# Side-chain requirements of an antibody Fv against a UPF0033 domain protein

This site on a UPF0033 domain-containing protein from Bacillota poses a mixed chemical problem. Nonpolar helical side chains lie beside loops bearing polar groups, so a binder must cover a greasy surface while compensating for the water it displaces nearby. All structures and binding outcomes here come from computation, and none has been measured.

Target sequence: MNKRFIDCLGEMCPIPVIKAEEEFKKLNPGESFVLETDHSCAPLFIKKQLKKYKCKIKVKEVDFGIWQVTVEKC

Starting Fv: VH: QVQLVQSGAEVKKPGASVKVSCKASGYNFLSSLMNWMRQAPGQGLEWMGWIYPKLVLTTYADKFQGRVTFTLDTSISTAYMELSRLRSDDTAVYYCARIGDFEIPEFYWGQGTLVTVSS VL: DVVMTQSPLSLPVTLGQPASISCRSSQSLLGSKGINFLHWYLQKPGQSPQLLIYLASNRASGVPDRFSGSGSGTDFTLKISRVEAEDVGVYYCMQTVNATWTFGQGTKLEIK

A model of the two together, with the target as the first chain:
């Protein structure tokens, strides 16, 4: 399973959302990526933007003020 | 060269709405964040919100939530700000302002649009 | 939304003397990598606001080194080591830690 990592620390909204959608379009079914962000708006906006696709999204706060958003293409 | 050209000044009565246009040129309109600001006479700056055109993703300041709407006509690279239920303290110069670099928040400003609300 | 509070709101300064402006936020602006999402702008008379300092302490391109920014979390300071006539205007702090952004009220700097 090839899992890509997208580092969005220090990047303000909407940059993480842009990068998430760009990376999602490159995925084959069953592939996933993890996006890391320190802006709490980004997990919410990523969920909102990607809801139009068939995907699974998990959000995990991995440290104080750091979230990882895992997106898997279905 | 980046240019943001706004619509002309407006005079409105309380309770009306106003729609200010902002025509953009000299950059990729879809891929830049468009902000709306205002400044009442002799007062400080207020951020009203932003729109990201490519995704039609909007965020509004709490003060304006429910009264402001940002829209686009991407065929002419134009952003719009509509403010409803106007009152006299909405009298201000309204600006569109684009961020040129997401890493460094440097704004590029339109010329401003004076909106006067008088009873 | 994050509330940004500046002090003083009016700052008369003798030419050549230092100046200091405070900005406080209702929430921490400190990110995970030690980055503070706080910026300073100057609006000179009759002009659009210009970026001075970004991410608390970085001078924007072309900004003289007499301007410096410091602070972390909820307390930030802009300092001008020696005020010059061209420094007159209104100074704003602004945060970008969240989706909604906020300016402080502004500090009007004038020469006495």
């Amino acid at each position: 399973m090839n899992k890509r990592f997208i580092d969005c620390l220090g990047e303000m909204c909407p940059i993480p959302v842009i990068k998430a959608e760009e990376e999602f379009k490159k995925l084959n079914p069953g592939e996933s990526f993890v996006l890391e962000t320190d802006h709490s708006c980004a997990p919410l906006f990523i969920k909102k933007q990607l809801k139009k696709y068939k995907c699974k999204i998990k959000v995990k706060e991995v440290d104080f003020g750091i979230w990882q958003v895992t997106v898997e293409k279905c | 060269q980046v240019q943001l050209v706004q619509s002309g000044a407006e005079v409105k009565k309380p309770g009306a709405s106003v729609k200010v246009s902002c025509k953009a040129s000299g950059y990729n309109f879809l891929s830049s964040l468009m902000n709306w600001m205002r400044q009442a006479p002799g007062q400080g700056l207020e951020w009203m919100g932003w729109i990201y055109p490519k995704l039609v993703l909007t965020t509004y300041a709490d003060k304006f939530q429910g009264r402001v709407t940002f829209t686009l006509d991407t065929s002419i690279s134009t952003a719009y700000m509509e403010l409803s239920r106007l009152r006299s303290d909405d009298t201000a110069v309204y600006y569109c302002a684009r961020i040129g670099d997401f890493e460094i928040p440097e704004f590029y400003w339109g010329q401003g649009t004076l909106v006067t609300v008088s009873s | 939304d994050v509330v940004m509070t500046q002090s003083p709101l009016s700052l008369p300064v003798t030419l050549g003397q230092p100046a200091s402006i405070s900005c406080r936020s209702s929430q921490s602006l400190l990110g995970s990598k030690g980055i503070n999402f706080l910026h300073w702008y100057l609006q000179k008379p009759g002009q659009s606001p210009q970026l001075l300092i970004y991410l608390a302490s970085n001078r924007a391109s072309g900004v003289p080194d007499r301007f410096s920014g410091s602070g972390s979390g909820t307390d930030f300071t802009l300092k001008i080591s020696r005020v010059e006539a061209e420094d007159v205007g209104v100074y704003y702090c602004m945060q970008t830690v969240n989706a909604t952004w906020t300016f402080g009220q502004g500090t009007k700097l004038e020469i006495k």

Numbering is sequential along each chain, and binder residues are marked VH or VL. Initially, VH CDR-H2 and CDR-H3 cover target Pro14 and nearby helical residues, while VL CDR-L1 meets the region around target Asp7 and Asp38. Each mutant is made from, and compared with, the best design so far, called the working design.

## 1. VH Leu55 to Ile

Mutating VH Leu55 to Ile is predicted to be tolerated, with no clear change, so leucine stays. In CDR-H2, leucine rests against target Gln49, and its isomer also reaches target Val17. The added contact apparently matters little when size and hydrophobicity remain the same.

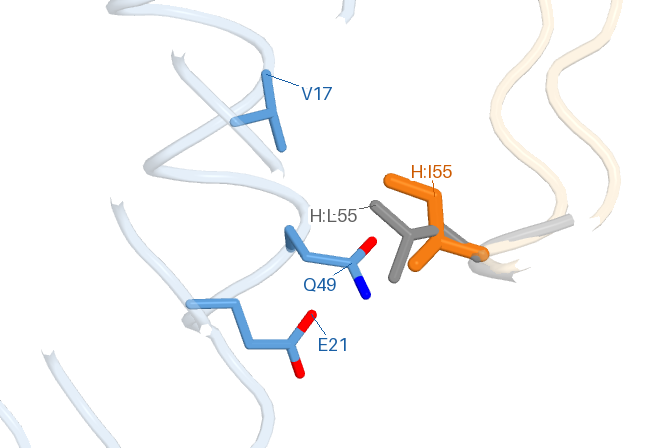
VH Leu55 to Ile, with the old side chain in gray, the new one in orange and target Val17, Glu21 and Gln49 in blue. Each close-up shows one of several predicted models, with close polar atoms joined by dashes; the description keeps to bonds found in a majority of the models.

## 2. VH Tyr52 to Asn

With VH Tyr52 to Asn, predicted binding is much weaker, and tyrosine is kept. This CDR-H2 ring lies against target Pro14 and Ile18. The mutant cannot be placed reliably, but a short polar amide is probably a poor substitute for a broad ring over these nonpolar residues.

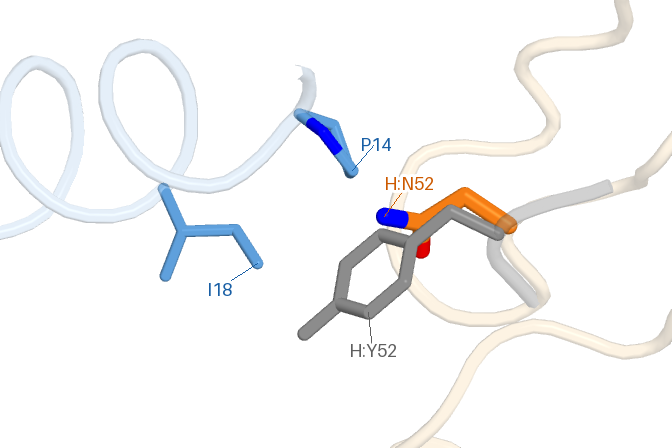
VH Tyr52 to Asn beside target Pro14 and Ile18.

## 3. VL Ala99 to Leu

VL Ala99 to Leu is computed to be unfavorable and is not adopted. The alanine methyl group in CDR-L3 touches target Cys41 and Phe45. Leucine is also nonpolar but may be too bulky for the space, although the mutant's position is too uncertain to confirm crowding.

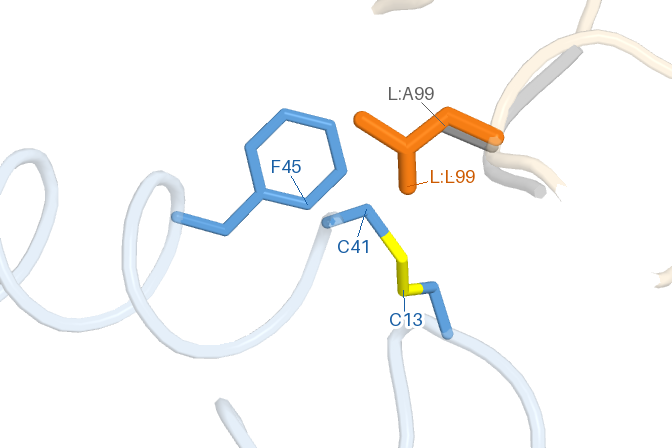
VL Ala99 to Leu, overlaid on the earlier design's pose, with target Cys13, Cys41 and Phe45.

## 4. VL Lys33 to Met

The VL Lys33 to Met mutant is expected to be a much weaker binder, so lysine remains. From CDR-L1, lysine forms a salt bridge with target Asp7 and leans on target Leu9. Methionine offers a flexible chain without the charge. Loss of the ion pair is the likely cause, though there is no dependable model of the new contacts.

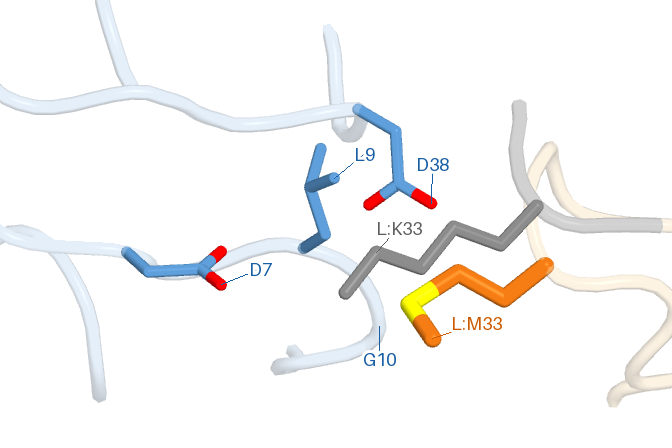
VL Lys33 to Met near target Asp7, Leu9, Gly10 and Asp38.

## 5. VH Leu55 to Arg

VH Leu55 to Arg is predicted to be severely damaging and is set aside. Leucine contacts target Gln49, whereas the arginine mutant has no well-defined placement. Its charged guanidinium group may be costly to strip of water against this partly nonpolar helical surface.

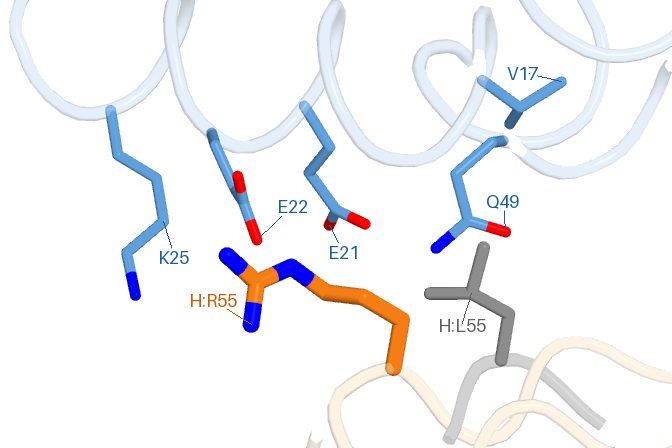
VH Leu55 to Arg with target Val17, Glu21, Glu22, Lys25 and Gln49.

## 6. VL Ser32 to Asp

Predicted binding is weaker for VL Ser32 to Asp, and the working design keeps serine. This CDR-L1 residue hydrogen bonds to target Asp38 and sits against both that residue and target Ile66. The mutant's geometry is unresolved, but a carboxylate in place of the hydroxyl would plausibly repel the target's aspartate.

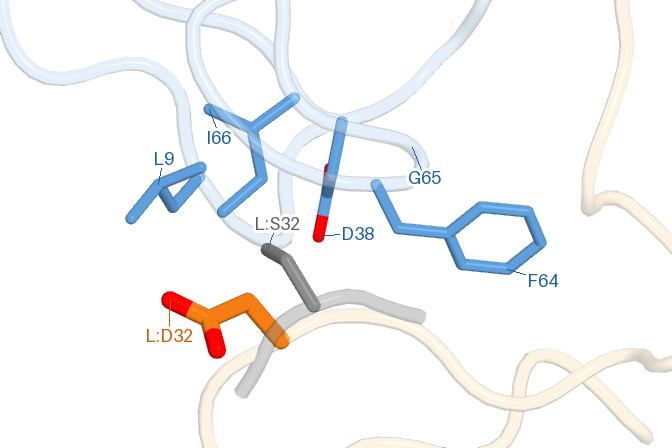
VL Ser32 to Asp among target Leu9, Asp38, Phe64, Gly65 and Ile66.

## 7. VH Leu55 to Phe

VH Leu55 to Phe is computed to be favorable and enters the working design. Where leucine meets only target Gln49, phenylalanine spans target Val17, Ile18, Glu21 and Gln49. Nearby, VH Leu57 gains contact with target Lys48. The larger, uncharged ring appears to cover the helical surface more fully than either leucine or isoleucine, without arginine's need for hydration.

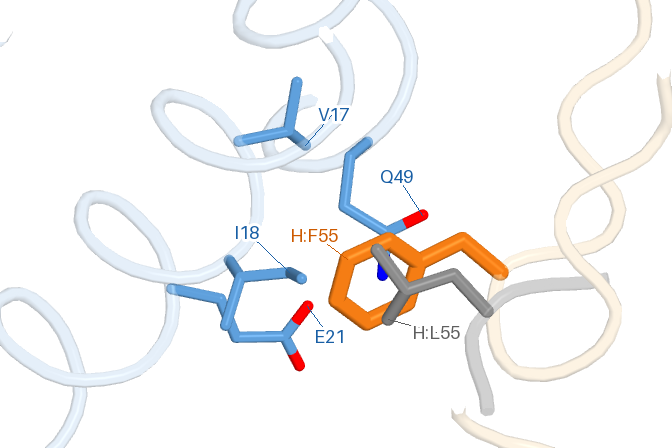
VH Leu55 to Phe with target Val17, Ile18, Glu21 and Gln49.

## 8. VL Ser32 to Asp with VH Phe55

In the new background, VL Ser32 to Asp is predicted to be damaging, and serine again stays. Serine here uses both its side chain and its backbone to hydrogen bond with target Asp38, and it still touches target Ile66. The mutant again lacks a trustworthy structure. The repeated result fits a local charge conflict that better VH packing does not relieve.

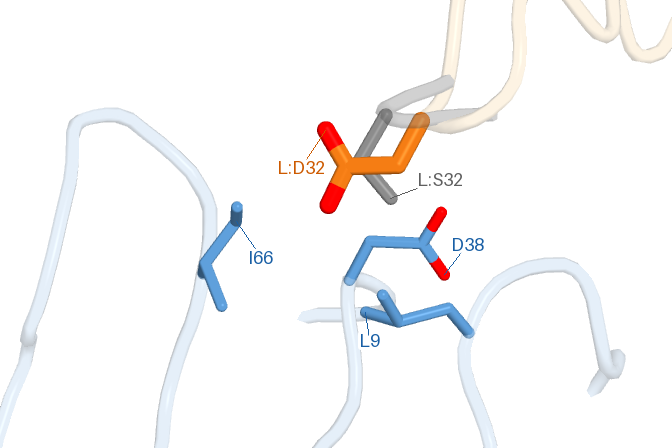
VL Ser32 to Asp beside target Leu9, Asp38 and Ile66.

## 9. VL Gly31 to Lys

The VL Gly31 to Lys mutant is expected to be a stronger binder and becomes the working design. Glycine in CDR-L1 only grazes target Asp38. Lysine hydrogen bonds to that residue's backbone and lies along target Asp38 and His39. Its neighbor, VL Ser32, shifts its packing from target Asp38 and Ile66 to Leu9. The gain probably reflects a long donor side chain reaching a previously underused surface, perhaps helped by the nearby negative charge.

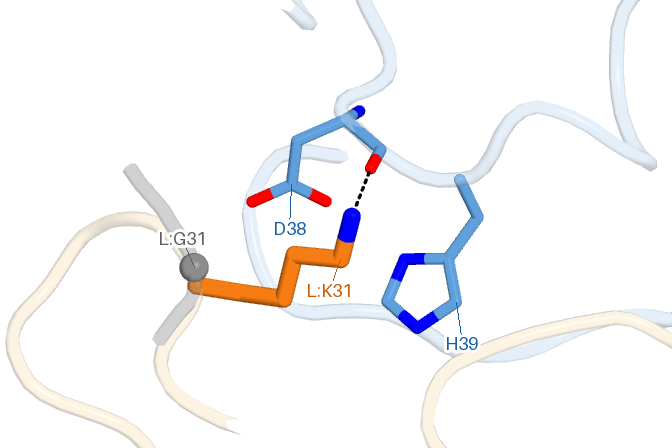
VL Gly31 to Lys next to target Asp38 and His39.

## 10. VL Ile35 to Lys

VL Ile35 to Lys is predicted to be advantageous and is carried forward. This CDR-L1 position exchanges packing against target Gly10 for a hydrogen bond to its backbone, while VH Glu103 gains contact with target Met12. Because glycine presents mainly backbone atoms, an amine that can donate to a carbonyl may suit it better than a hydrocarbon does.

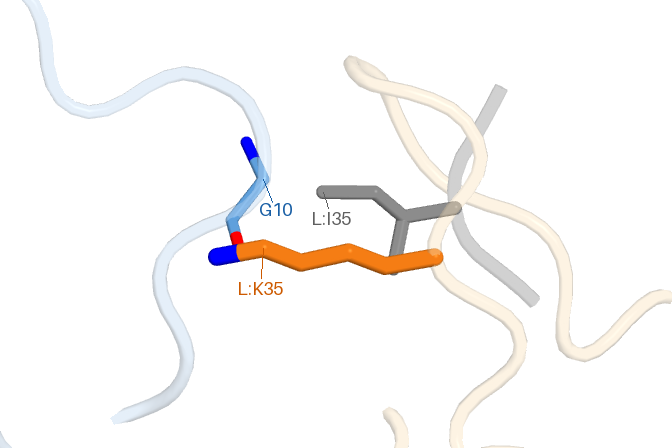
VL Ile35 to Lys beside target Gly10.

## 11. VH Phe102 to Ile

Predicted binding is essentially unchanged by VH Phe102 to Ile, so phenylalanine is retained. The CDR-H3 ring covers target Met12, Pro14, Ile15 and Ile18, and isoleucine keeps all but Ile18. Meanwhile, VH Glu103 picks up target Ile15 and VL Thr96 picks up target Met12. These adjustments may offset the loss, suggesting that nonpolar bulk can serve here without aromaticity.

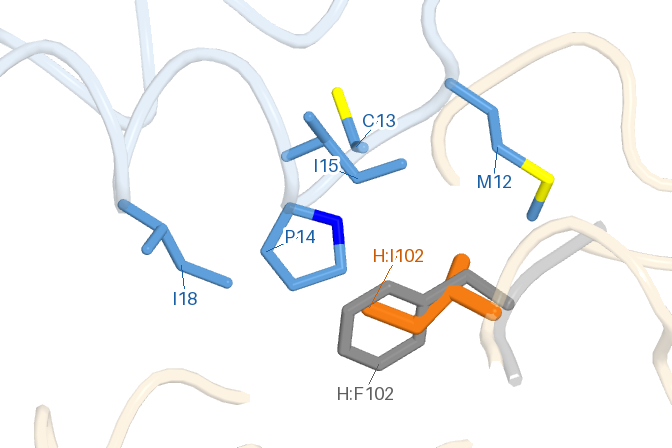
VH Phe102 to Ile with target Met12, Cys13, Pro14, Ile15 and Ile18.

## 12. VL Lys35 to Thr

VL Lys35 to Thr is computed to be unfavorable, leaving lysine in place. The hydrogen bond to the target Gly10 backbone disappears, and threonine makes no persistent contact. VH Glu103 also loses target Met12, and VL Ser32 moves its packing from target Leu9 back to Asp38. Threonine can donate a hydrogen bond but is probably too short to deliver it here.

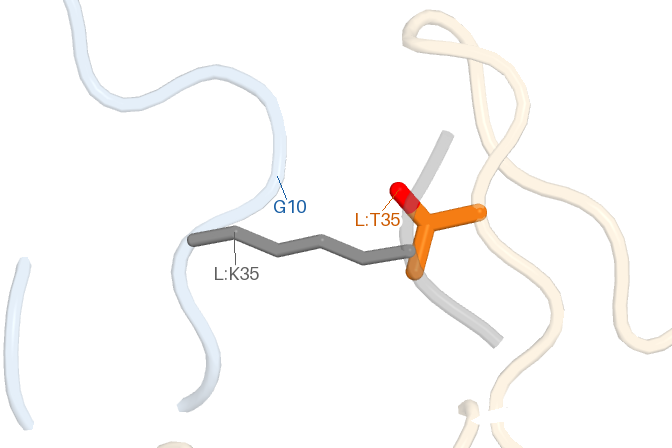
VL Lys35 to Thr near target Gly10.

## 13. VH Phe55 to Ser

The VH Phe55 to Ser mutant is expected to be a far weaker binder and is not kept. The ring's packing across target Val17, Ile18, Glu21 and Gln49 gives way to a hydrogen bond from the serine backbone to Gln49. Elsewhere, VL Phe37 gains target Gly10 and VH Glu103 loses target Met12. Together with the leucine, isoleucine and arginine results, this suggests that position 55 depends on nonpolar coverage, which the new hydrogen bond does not replace.

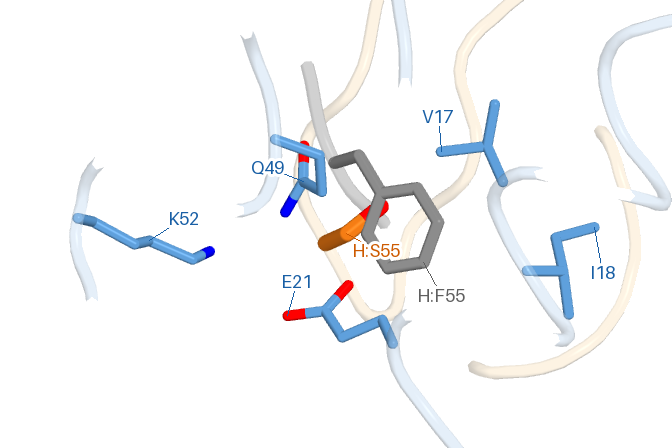
VH Phe55 to Ser with target Val17, Ile18, Glu21, Gln49 and Lys52.

## 14. VL Lys35 to Tyr

For VL Lys35 to Tyr, predicted binding is much weaker, and lysine stays. Tyrosine merely brushes target Gly10 and does not reproduce the bond to its backbone. VL Phe37 gains contact with that glycine, but VH Glu103 loses target Met12 and VL Ser32 loses target Leu9. A rigid ring may be unable to aim its donor as flexible lysine can. The contacts do not explain why the penalty exceeds that of threonine.

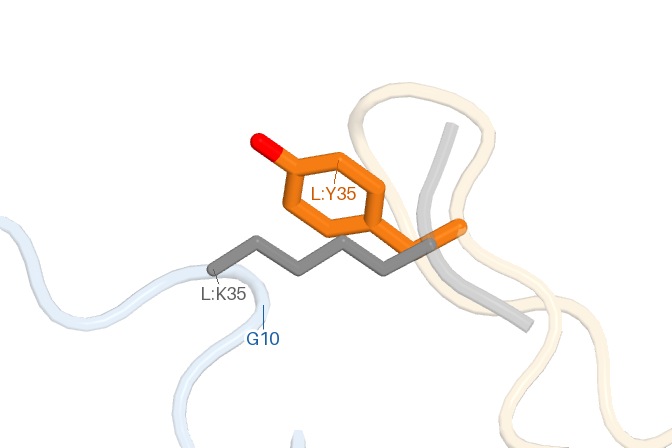
VL Lys35 to Tyr next to target Gly10.

## 15. VL Asn98 to Asp

VL Asn98 to Asp is predicted to be tolerated without clear benefit, so the working design is unchanged. Asparagine in CDR-L3 makes only glancing contact with target His39, Ser40 and Cys41. Aspartate hydrogen bonds to target Ser40 and the backbone of Cys41. The cost of dehydrating a carboxylate may cancel what these bonds provide.

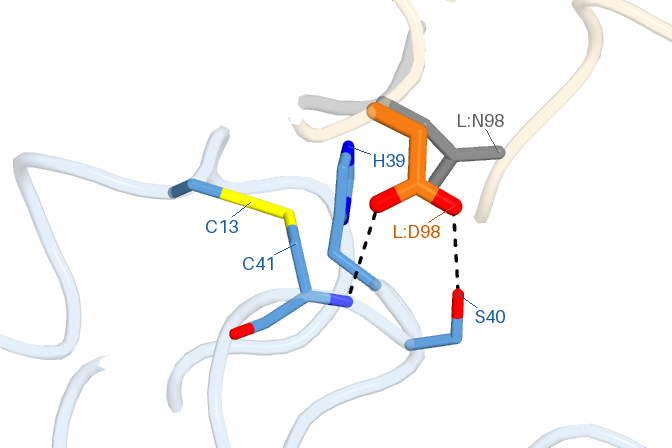
VL Asn98 to Asp with target Cys13, His39, Ser40 and Cys41.

## The final design and the site's preferences

The best design overall combines VH Leu55 to Phe, VL Gly31 to Lys and VL Ile35 to Lys. Its predicted binding is much stronger than that of the starting Fv, and its interface is modelled with confidence.

Final Fv: VH: QVQLVQSGAEVKKPGASVKVSCKASGYNFLSSLMNWMRQAPGQGLEWMGWIYPKFVLTTYADKFQGRVTFTLDTSISTAYMELSRLRSDDTAVYYCARIGDFEIPEFYWGQGTLVTVSS VL: DVVMTQSPLSLPVTLGQPASISCRSSQSLLKSKGKNFLHWYLQKPGQSPQLLIYLASNRASGVPDRFSGSGSGTDFTLKISRVEAEDVGVYYCMQTVNATWTFGQGTKLEIK

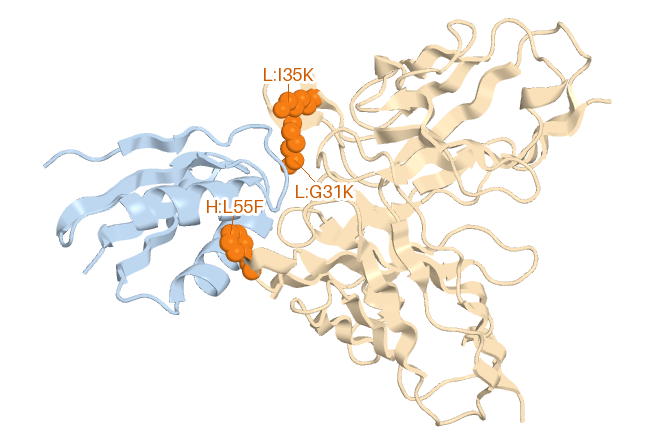
The whole final complex, with the target in pale blue, the binder in pale orange and side chains that differ from the start as orange spheres.

Over target Pro14 and the helices, the predictions favor large, mostly nonpolar VH side chains. VH Tyr52 covers target Pro14 and Ile18, and VH Phe55 extends from target Val17 to Gln49. VH position 102 accepts either phenylalanine or isoleucine. VH Leu33, Trp50 and Leu57 complete this surface in the model, although no mutant tests them.

Along the target's loops and adjoining strand, the predictions favor hydrogen bond donors and positive charge in CDR-L1. VL Lys33 pairs with target Asp7, VL Ser32 bonds to target Asp38, and VL Lys31 and Lys35 reach the backbones of target Asp38 and Gly10, respectively. In CDR-L3, a small side chain is preferred at VL position 99, against target Phe45.

The predictions disfavor small polar residues at VH positions 52 and 55, arginine at VH 55, an acid at VL 32, loss of charge at VL 33, short or rigid replacements for VL Lys35, and added bulk at VL 99. Extra contacts alone, as with VH Ile55 or VL Asp98, do not ensure stronger predicted binding.